Q: What surface does this nanobody cover on its target, a gammaproteobacterial acyl carrier protein?
The target sequence: MERANLYLILKAELLNIAPEASLDDVDGNADLREELDLDSLDFLHLIIAIGKRIGVEIPEADYGRIHSLDALLDYLESSEALARKRS
The starting binder: QVKLQESGGGLVQPGGSLRLSCASSVPLSSFLVVGWYRQAPGKQRELVAGITDEGVAEYADSVKGRFTISRDDAKNTVFLQMNSLTTEDTAVYYCNAVRYLRSRSYAYWGQGTQVTVSS

A model of the two together, with the target as the first chain:
């Protein structure tokens, strides 16, 4: 899956959880929860929602690796490829 | 068995308009995302516009305000309306779609349609 497609899916899931949020001005290296003013529960819901949409389970042990927009997209891009190999 | 067929490309003068179509052999509702990518000679392929099954759209910064993506589920067709074209829009435009099926994602590409903006 192209990275831009993952971004668009993430944008759609974010808007379901926080309809006022915007990714347009988010620094890809900045902490995503701080940039979007998300609490820990909203962030968890986003991670679960995106994982369901693309068939990737993100274990809690990996949450420390996905705090920024770019880190999350990198993780999903690599994990989606691994999920396809497991078929 | 999924086929994506682009049409509507061609030669157009700067400031002109074109409408690209991407016909799908399966219902559009089966796709997570459908969109348009483009590749100019010597450049990397880039997203132009995409739209989700929920209607959420994204555009490349270079085309915002000039291009509009839309979908017609009854016709199984996605459109890209391109207005105020410039020579920088010259590229091959590809339809791309992704669907999630049986715990896997599948990506599909059309063969591409040439858009040339020249005086």
């Amino acid at each position: 899956m192209e990275r831009a497609n993952l971004y668009l899916i993430l944008k759609a899931e974010l808007l379901n959880i926080a309809p006022e949020a915007s990714l347009d001005d988010v620094d890809g290296n900045a902490d995503l929860r701080e940039e979007l003013d998300l609490d820990s529960l909203d962030f968890l819901h986003l991670i679960i929602a995106i994982g369901k949409r693309i068939g990737v389970e993100i274990p809690e042990a990996d949450y420390g690796r996905i705090h920024s927009l770019d880190a999350l997209l990198d993780y999903l891009e690599s994990s989606e490829a691994l999920a396809r190999k497991r078929s | 068995q999924v086929k994506l067929q682009e049409s509507g490309g061609g030669l157009v003068q700067p400031g002109g308009s074109l409408r690209l179509s991407c016909a799908s052999s399966v219902p559009l509702s089966s796709f997570l995302v459908v969109g348009w990518y483009r590749q100019a000679p010597g450049k990397q392929r880039e997203l132009v516009a995409g739209i989700t099954d929920e209607g959420v759209a994204e555009y490349a910064d270079s085309v915002k305000g000039r291009f509009t993506i839309s979908r017609d589920d009854a016709k199984n067709t996605v459109f890209l309306q391109m207005n105020s074209l410039t020579t920088e829009d010259t590229a091959v435009y590809y339809c791309n779609a992704v669907r999630y099926l049986r715990s896997r994602s599948y990506a599909y590409w059309g063969q591409g349609t040439q858009v040339t903006v020249s005086s």

A: It covers the N-terminus and one face of the first helix, from target M1 to N16, along with a patch around R53 and I54 and part of the C-terminal end. The binder uses all three CDRs and several framework residues. Numbering runs sequentially along each chain, without an antibody scheme. Every structure and outcome here is computed, and none is measured. Each variant is made from, and compared with, the best design so far, called the reference.

Q: What would you anticipate for binding from V98K in the binder?

A: A predicted decline. V98, in CDR3, rests against target M1, and with lysine the complex has no reliable modelled arrangement. A long, charged side chain probably suits this nonpolar contact poorly. The starting design remains the reference.

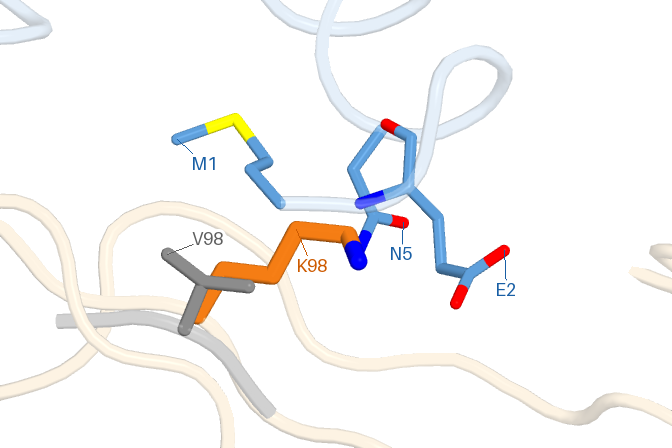
V98K overlaid on the reference pose near target M1, E2 and N5, with the old side chain gray, the new one orange and target residues blue. Throughout, dashed lines are the polar contacts of just the one model drawn; the description keeps to bonds found in a majority of the models.

Q: Is predicted binding better after L32H, or not?

A: It is far worse. L32, in CDR1, lies against target I9, and the histidine variant cannot be placed with confidence. A polar ring is plausibly a poor substitute for an aliphatic side chain beside isoleucine.

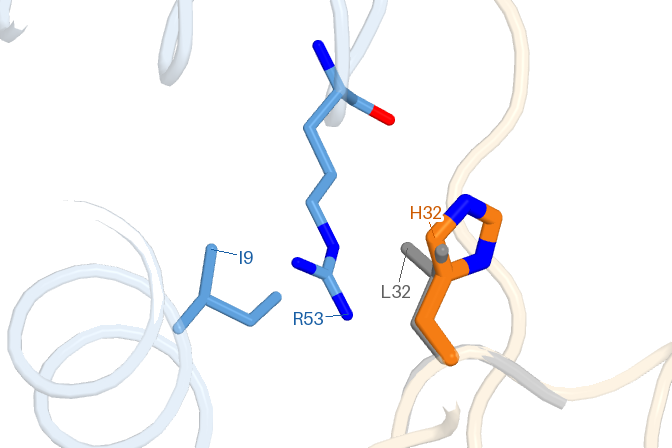
L32H with target I9 and R53.

Q: Is V56A/N96D expected to be deleterious to binding?

A: Yes, severely, and the docking becomes uncertain. V56, in CDR2, sits against target K11, A12 and L15, while N96, in CDR3, hydrogen-bonds to target N5. Alanine offers less packing surface, and aspartate trades an amide for a charge. Either or both could be responsible.

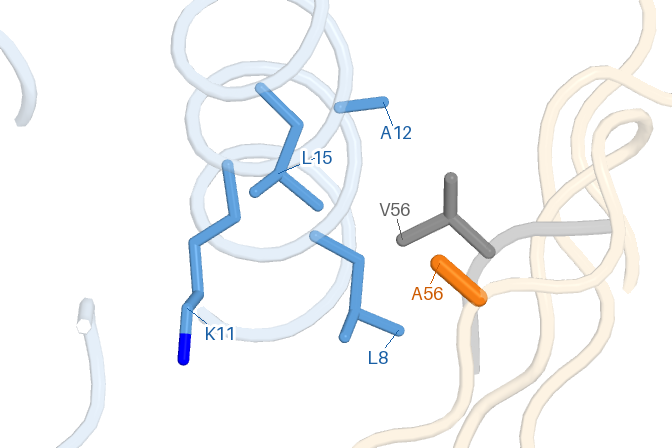
V56A, from the V56A/N96D variant, with target L8, K11, A12 and L15.

Q: Does V56Y weaken or strengthen the modelled association?

A: It weakens it. Tyrosine keeps valine's partners and reaches target L8, while binder E54 gains a salt bridge to target R53 and binder E58 packs against target K11. However, binder A57 loses its backbone hydrogen bond to K11, and E58 leaves target Y7. The ring may be nudging this stretch of CDR2 out of place.

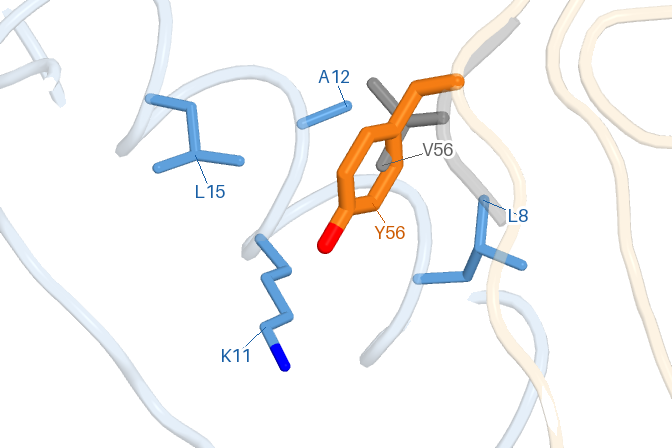
V56Y with target L8, K11, A12 and L15.

Q: Is predicted binding enhanced by N96L?

A: No, it is greatly diminished, and no dependable binding geometry emerges. Leucine is close to asparagine in size but cannot make its hydrogen bond to target N5. This position seems to need a polar partner for the target's amide.

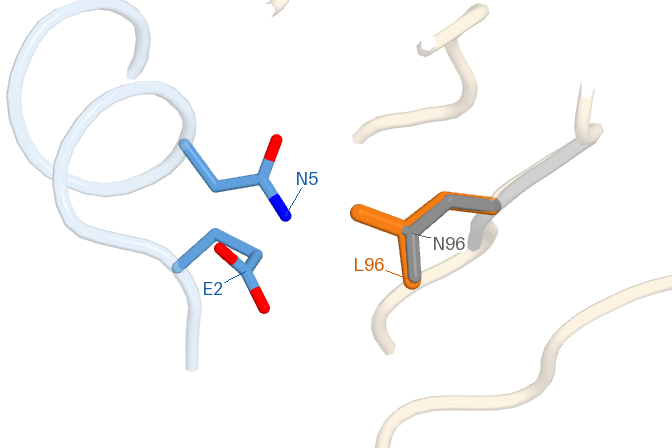
N96L overlaid on the reference pose, with target E2 and N5.

Q: Is the V56L variant expected to bind less or more avidly than the reference?

A: Less avidly. Like tyrosine, leucine adds target L8 to valine's contacts, and again the A57 bond to target K11 and the E58 contact with target Y7 disappear. Binder R104 also leaves target S87, though binder V33 gains target L8 and binder Y100 bonds to the backbone of target K52. The losses shared by two larger side chains suggest that room at position 56 is limited.

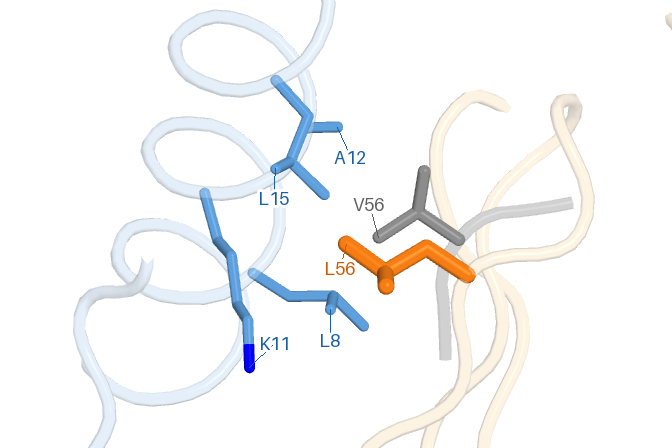
V56L with target L8, K11, A12 and L15.

Q: What outcome would you anticipate from G50K?

A: A steep predicted decline, with the binder's placement left in doubt. G50, in CDR2, only grazes target L8. That need not mean spare room: the absence of a side chain may be what lets the helix come so close.

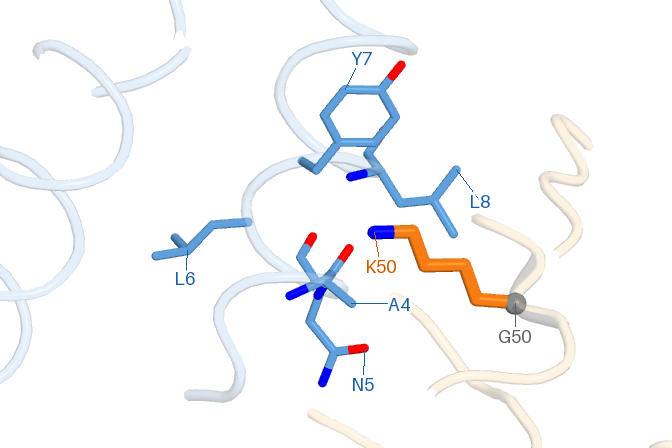
G50K overlaid on the reference pose, with target A4 through L8.

Q: Is modelled binding better after V98L?

A: No, it is worse. Leucine still touches target M1, but binder L32 loses target I9 and binder S105 loses its hydrogen bond to target E80. Since both lysine and leucine fall short of valine, length may matter here as well as polarity.

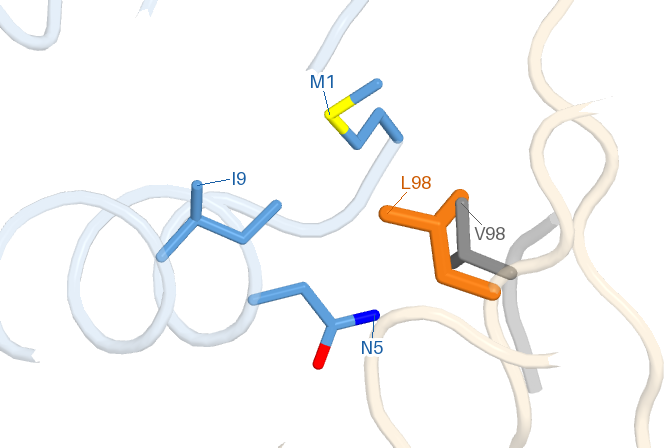
V98L with target M1, N5 and I9.

Q: Is Y100L predicted to be deleterious?

A: No, it is advantageous, and this variant becomes the reference. In CDR3, tyrosine lies against target I54 and G55, whereas leucine keeps only I54. Meanwhile, binder V33 exchanges target I9 for N5 and L8, and binder T52 gains target A12. The smaller side chain may let the binder settle more snugly along the first helix.

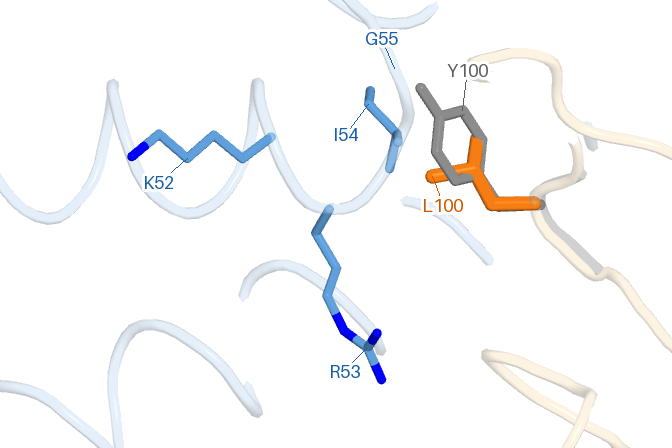
Y100L with target K52, R53, I54 and G55.

Q: Does S105T weaken or strengthen the predicted association?

A: It strengthens it, and is carried forward with Y100L. Serine at this CDR3 position hydrogen-bonds to target E80. Threonine preserves that bond and also packs against target M1, I54 and E80. Its extra methyl group probably fills a small nonpolar space without giving up the hydroxyl.

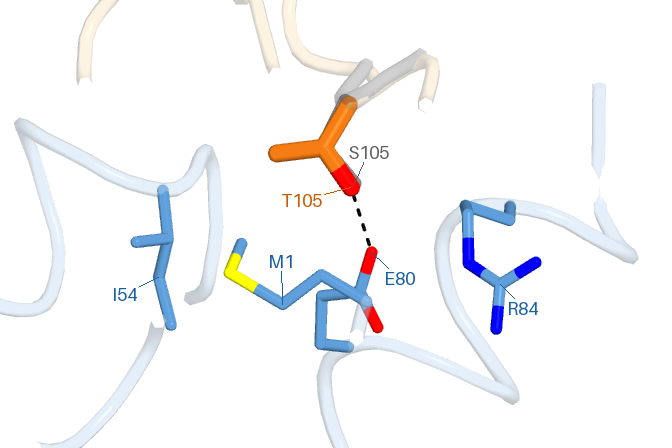
S105T with target M1, I54, E80 and R84.

Q: Is binding expected to be enhanced by S103D?

A: No, it is essentially unaltered, so serine stays. Both side chains at this CDR3 position merely brush target G55, and the new charge finds no evident partner.

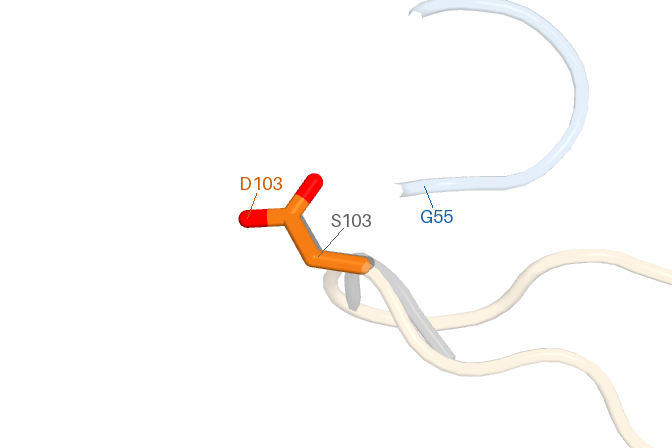
S103D with target G55.

Q: Is the A57T/E58D variant predicted to bind less or more avidly?

A: More avidly, and both CDR2 replacements join the reference. Position 57 keeps its backbone hydrogen bond to target K11. Aspartate retains glutamate's packing on target Y7 and L8 and its salt bridge to K11, but is no longer close to the negative charge of target D24. Binder T52 loses target A12. Reduced repulsion could explain the gain, although neither replacement is tested alone.

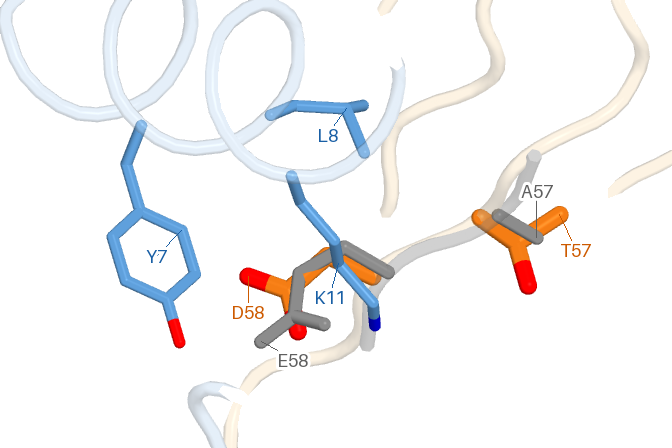
A57T/E58D with target Y7, L8 and K11.

Q: What would you anticipate from L32G/D53S?

A: A large decline in predicted binding, with no trustworthy model of the complex. In the current reference, binder L32 touches target I9 and R53, and binder D53, in CDR2, forms a salt bridge with that same arginine. Glycine removes the packing side chain and serine removes the charge, so their separate costs are unknown.

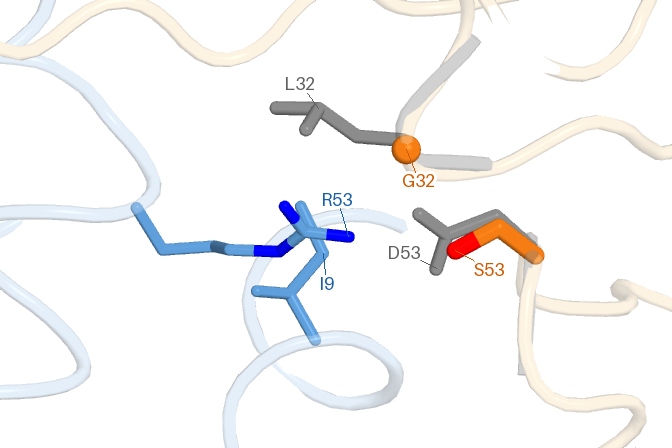
L32G/D53S overlaid on the reference pose, with target I9 and R53.

Q: Is predicted binding better after L32I, or not?

A: It is about the same, and leucine stays. Isoleucine meets target I9 and R53 just as leucine does. Set beside the histidine result, this suggests that nonpolar character matters more than the exact branching.

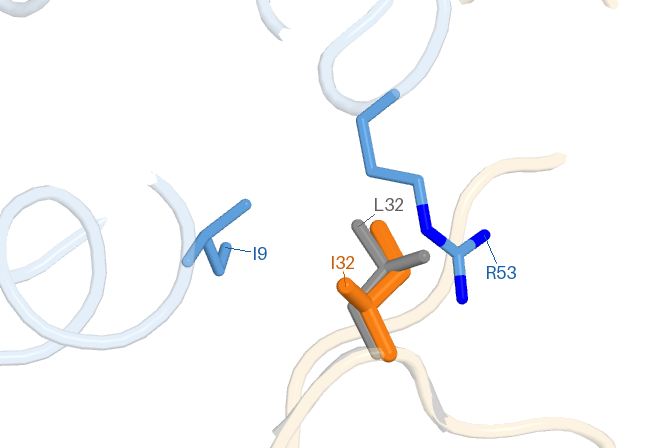
L32I with target I9 and R53.

Q: Is L32M/T57F deleterious in the predictions?

A: No, it is neutral, and is not adopted. Methionine maintains the contacts with target I9 and R53. Phenylalanine keeps the bond to target K11, as makes sense for a bond made through the binder's backbone. Binder D58 loses target L8, with no apparent net cost.

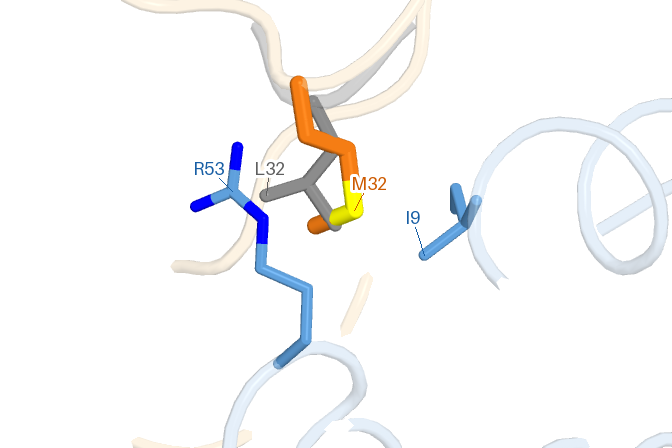
L32M, from the L32M/T57F variant, with target I9 and R53.

Q: Does T52W weaken or strengthen the computed association?

A: It weakens it sharply, leaving no convincing docked structure. T52, in CDR2, sits against target L8, where the helix probably leaves too little space for tryptophan's double ring.

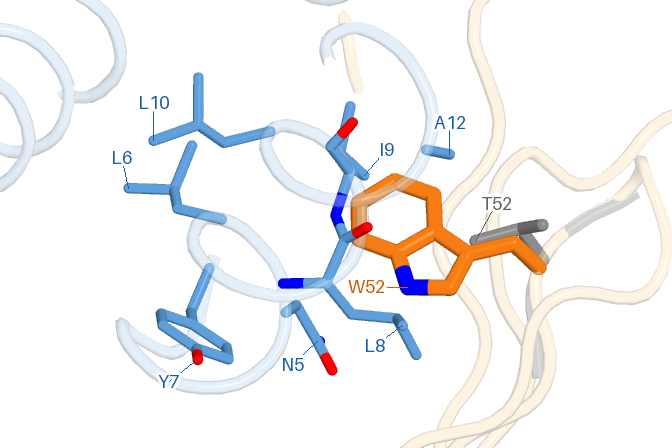
T52W overlaid on the reference pose, with target N5 through L10 and A12.

Q: Is predicted binding enhanced by T52S/E54N?

A: No, it is much the same, and the reference stands. Serine only skims target L8 and A12, giving up threonine's packing on L8. Also in CDR2, asparagine escapes glutamate's proximity to the like-charged target E13 but loses its hydrogen bond to target N16, making only faint contact with N16 and A12. Binder V98 gains target N5 and binder R104 bonds to target S87, while binder V56 and D58 lose target L15 and L8, respectively. The gains and losses may cancel.

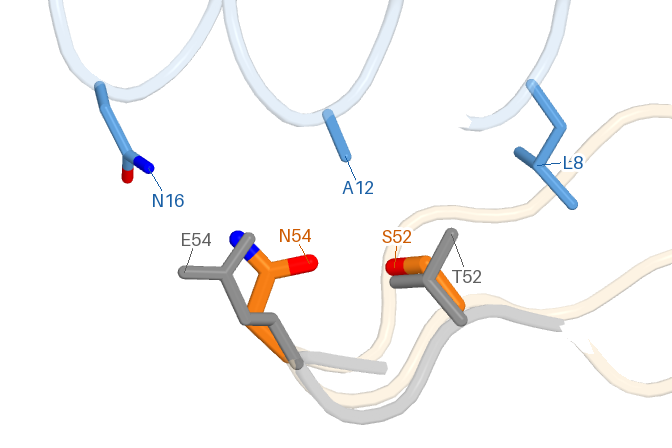
T52S/E54N with target L8, A12 and N16.

Q: Is the R104H variant expected to bind less or more avidly than the reference?

A: About equally avidly, so arginine stays. Both side chains at this CDR3 position lie against target R84 and S87, and the hydrogen bond to the target's backbone simply shifts from R84 to A83. A full positive charge appears unnecessary here.

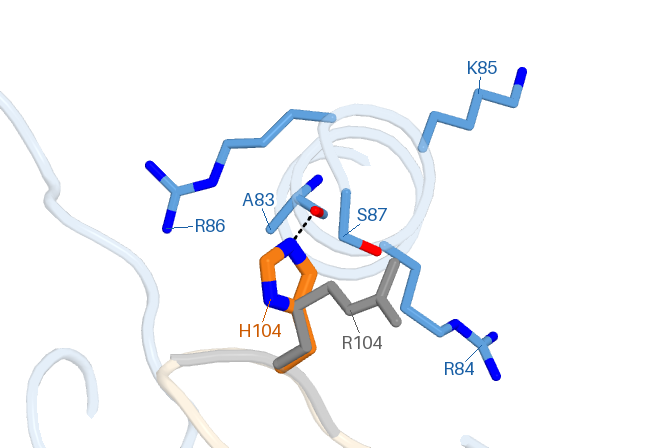
R104H with target A83 through S87.

Q: Which design comes out best overall?

A: The one carrying A57T/E58D/Y100L/S105T. Its predicted binding is far better than that of the starting design, and its interface is modelled with confidence.
Its sequence: QVKLQESGGGLVQPGGSLRLSCASSVPLSSFLVVGWYRQAPGKQRELVAGITDEGVTDYADSVKGRFTISRDDAKNTVFLQMNSLTTEDTAVYYCNAVRLLRSRTYAYWGQGTQVTVSS

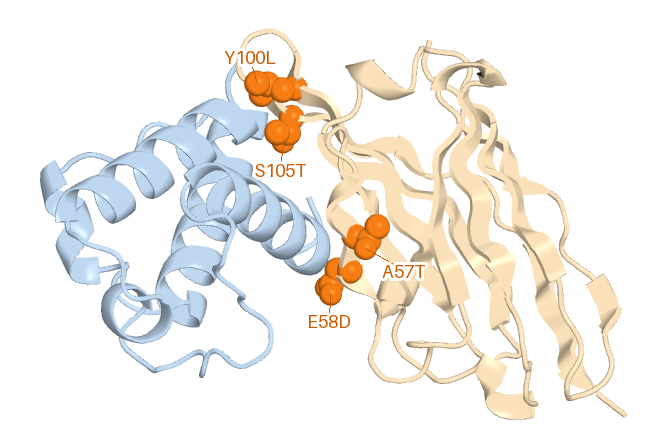
The whole final complex, with the target pale blue, the binder pale orange and side chains that differ from the start shown as orange spheres.

Q: What does this target want from a binder?

A: The predictions favor a close fit of modest side chains along the target's first helix. In the binder, that means an aliphatic residue at 32 against target I9 and R53, glycine at 50 and a small residue at 52 beside target L8, and valine at both 56 and 98. Near target I54, they favor leucine over tyrosine at 100 and threonine over serine at 105, where the hydroxyl also bonds to target E80.

Among polar contacts, they favor binder N96 facing target N5, and the T57/D58 pair, which holds target K11 by a backbone bond and a salt bridge while staying clear of target D24. The best design also retains the salt bridge from binder D53 to target R53, and framework contacts from Y37, R45, L47 and W109 around target E2, A4 and N5, though none is tested by itself.

Binder positions 103 and 104 tolerate the replacements tried but gain nothing. What the predictions argue against is extra bulk at 50, 52, 56 or 98, histidine at 32, and loss of the amide at 96.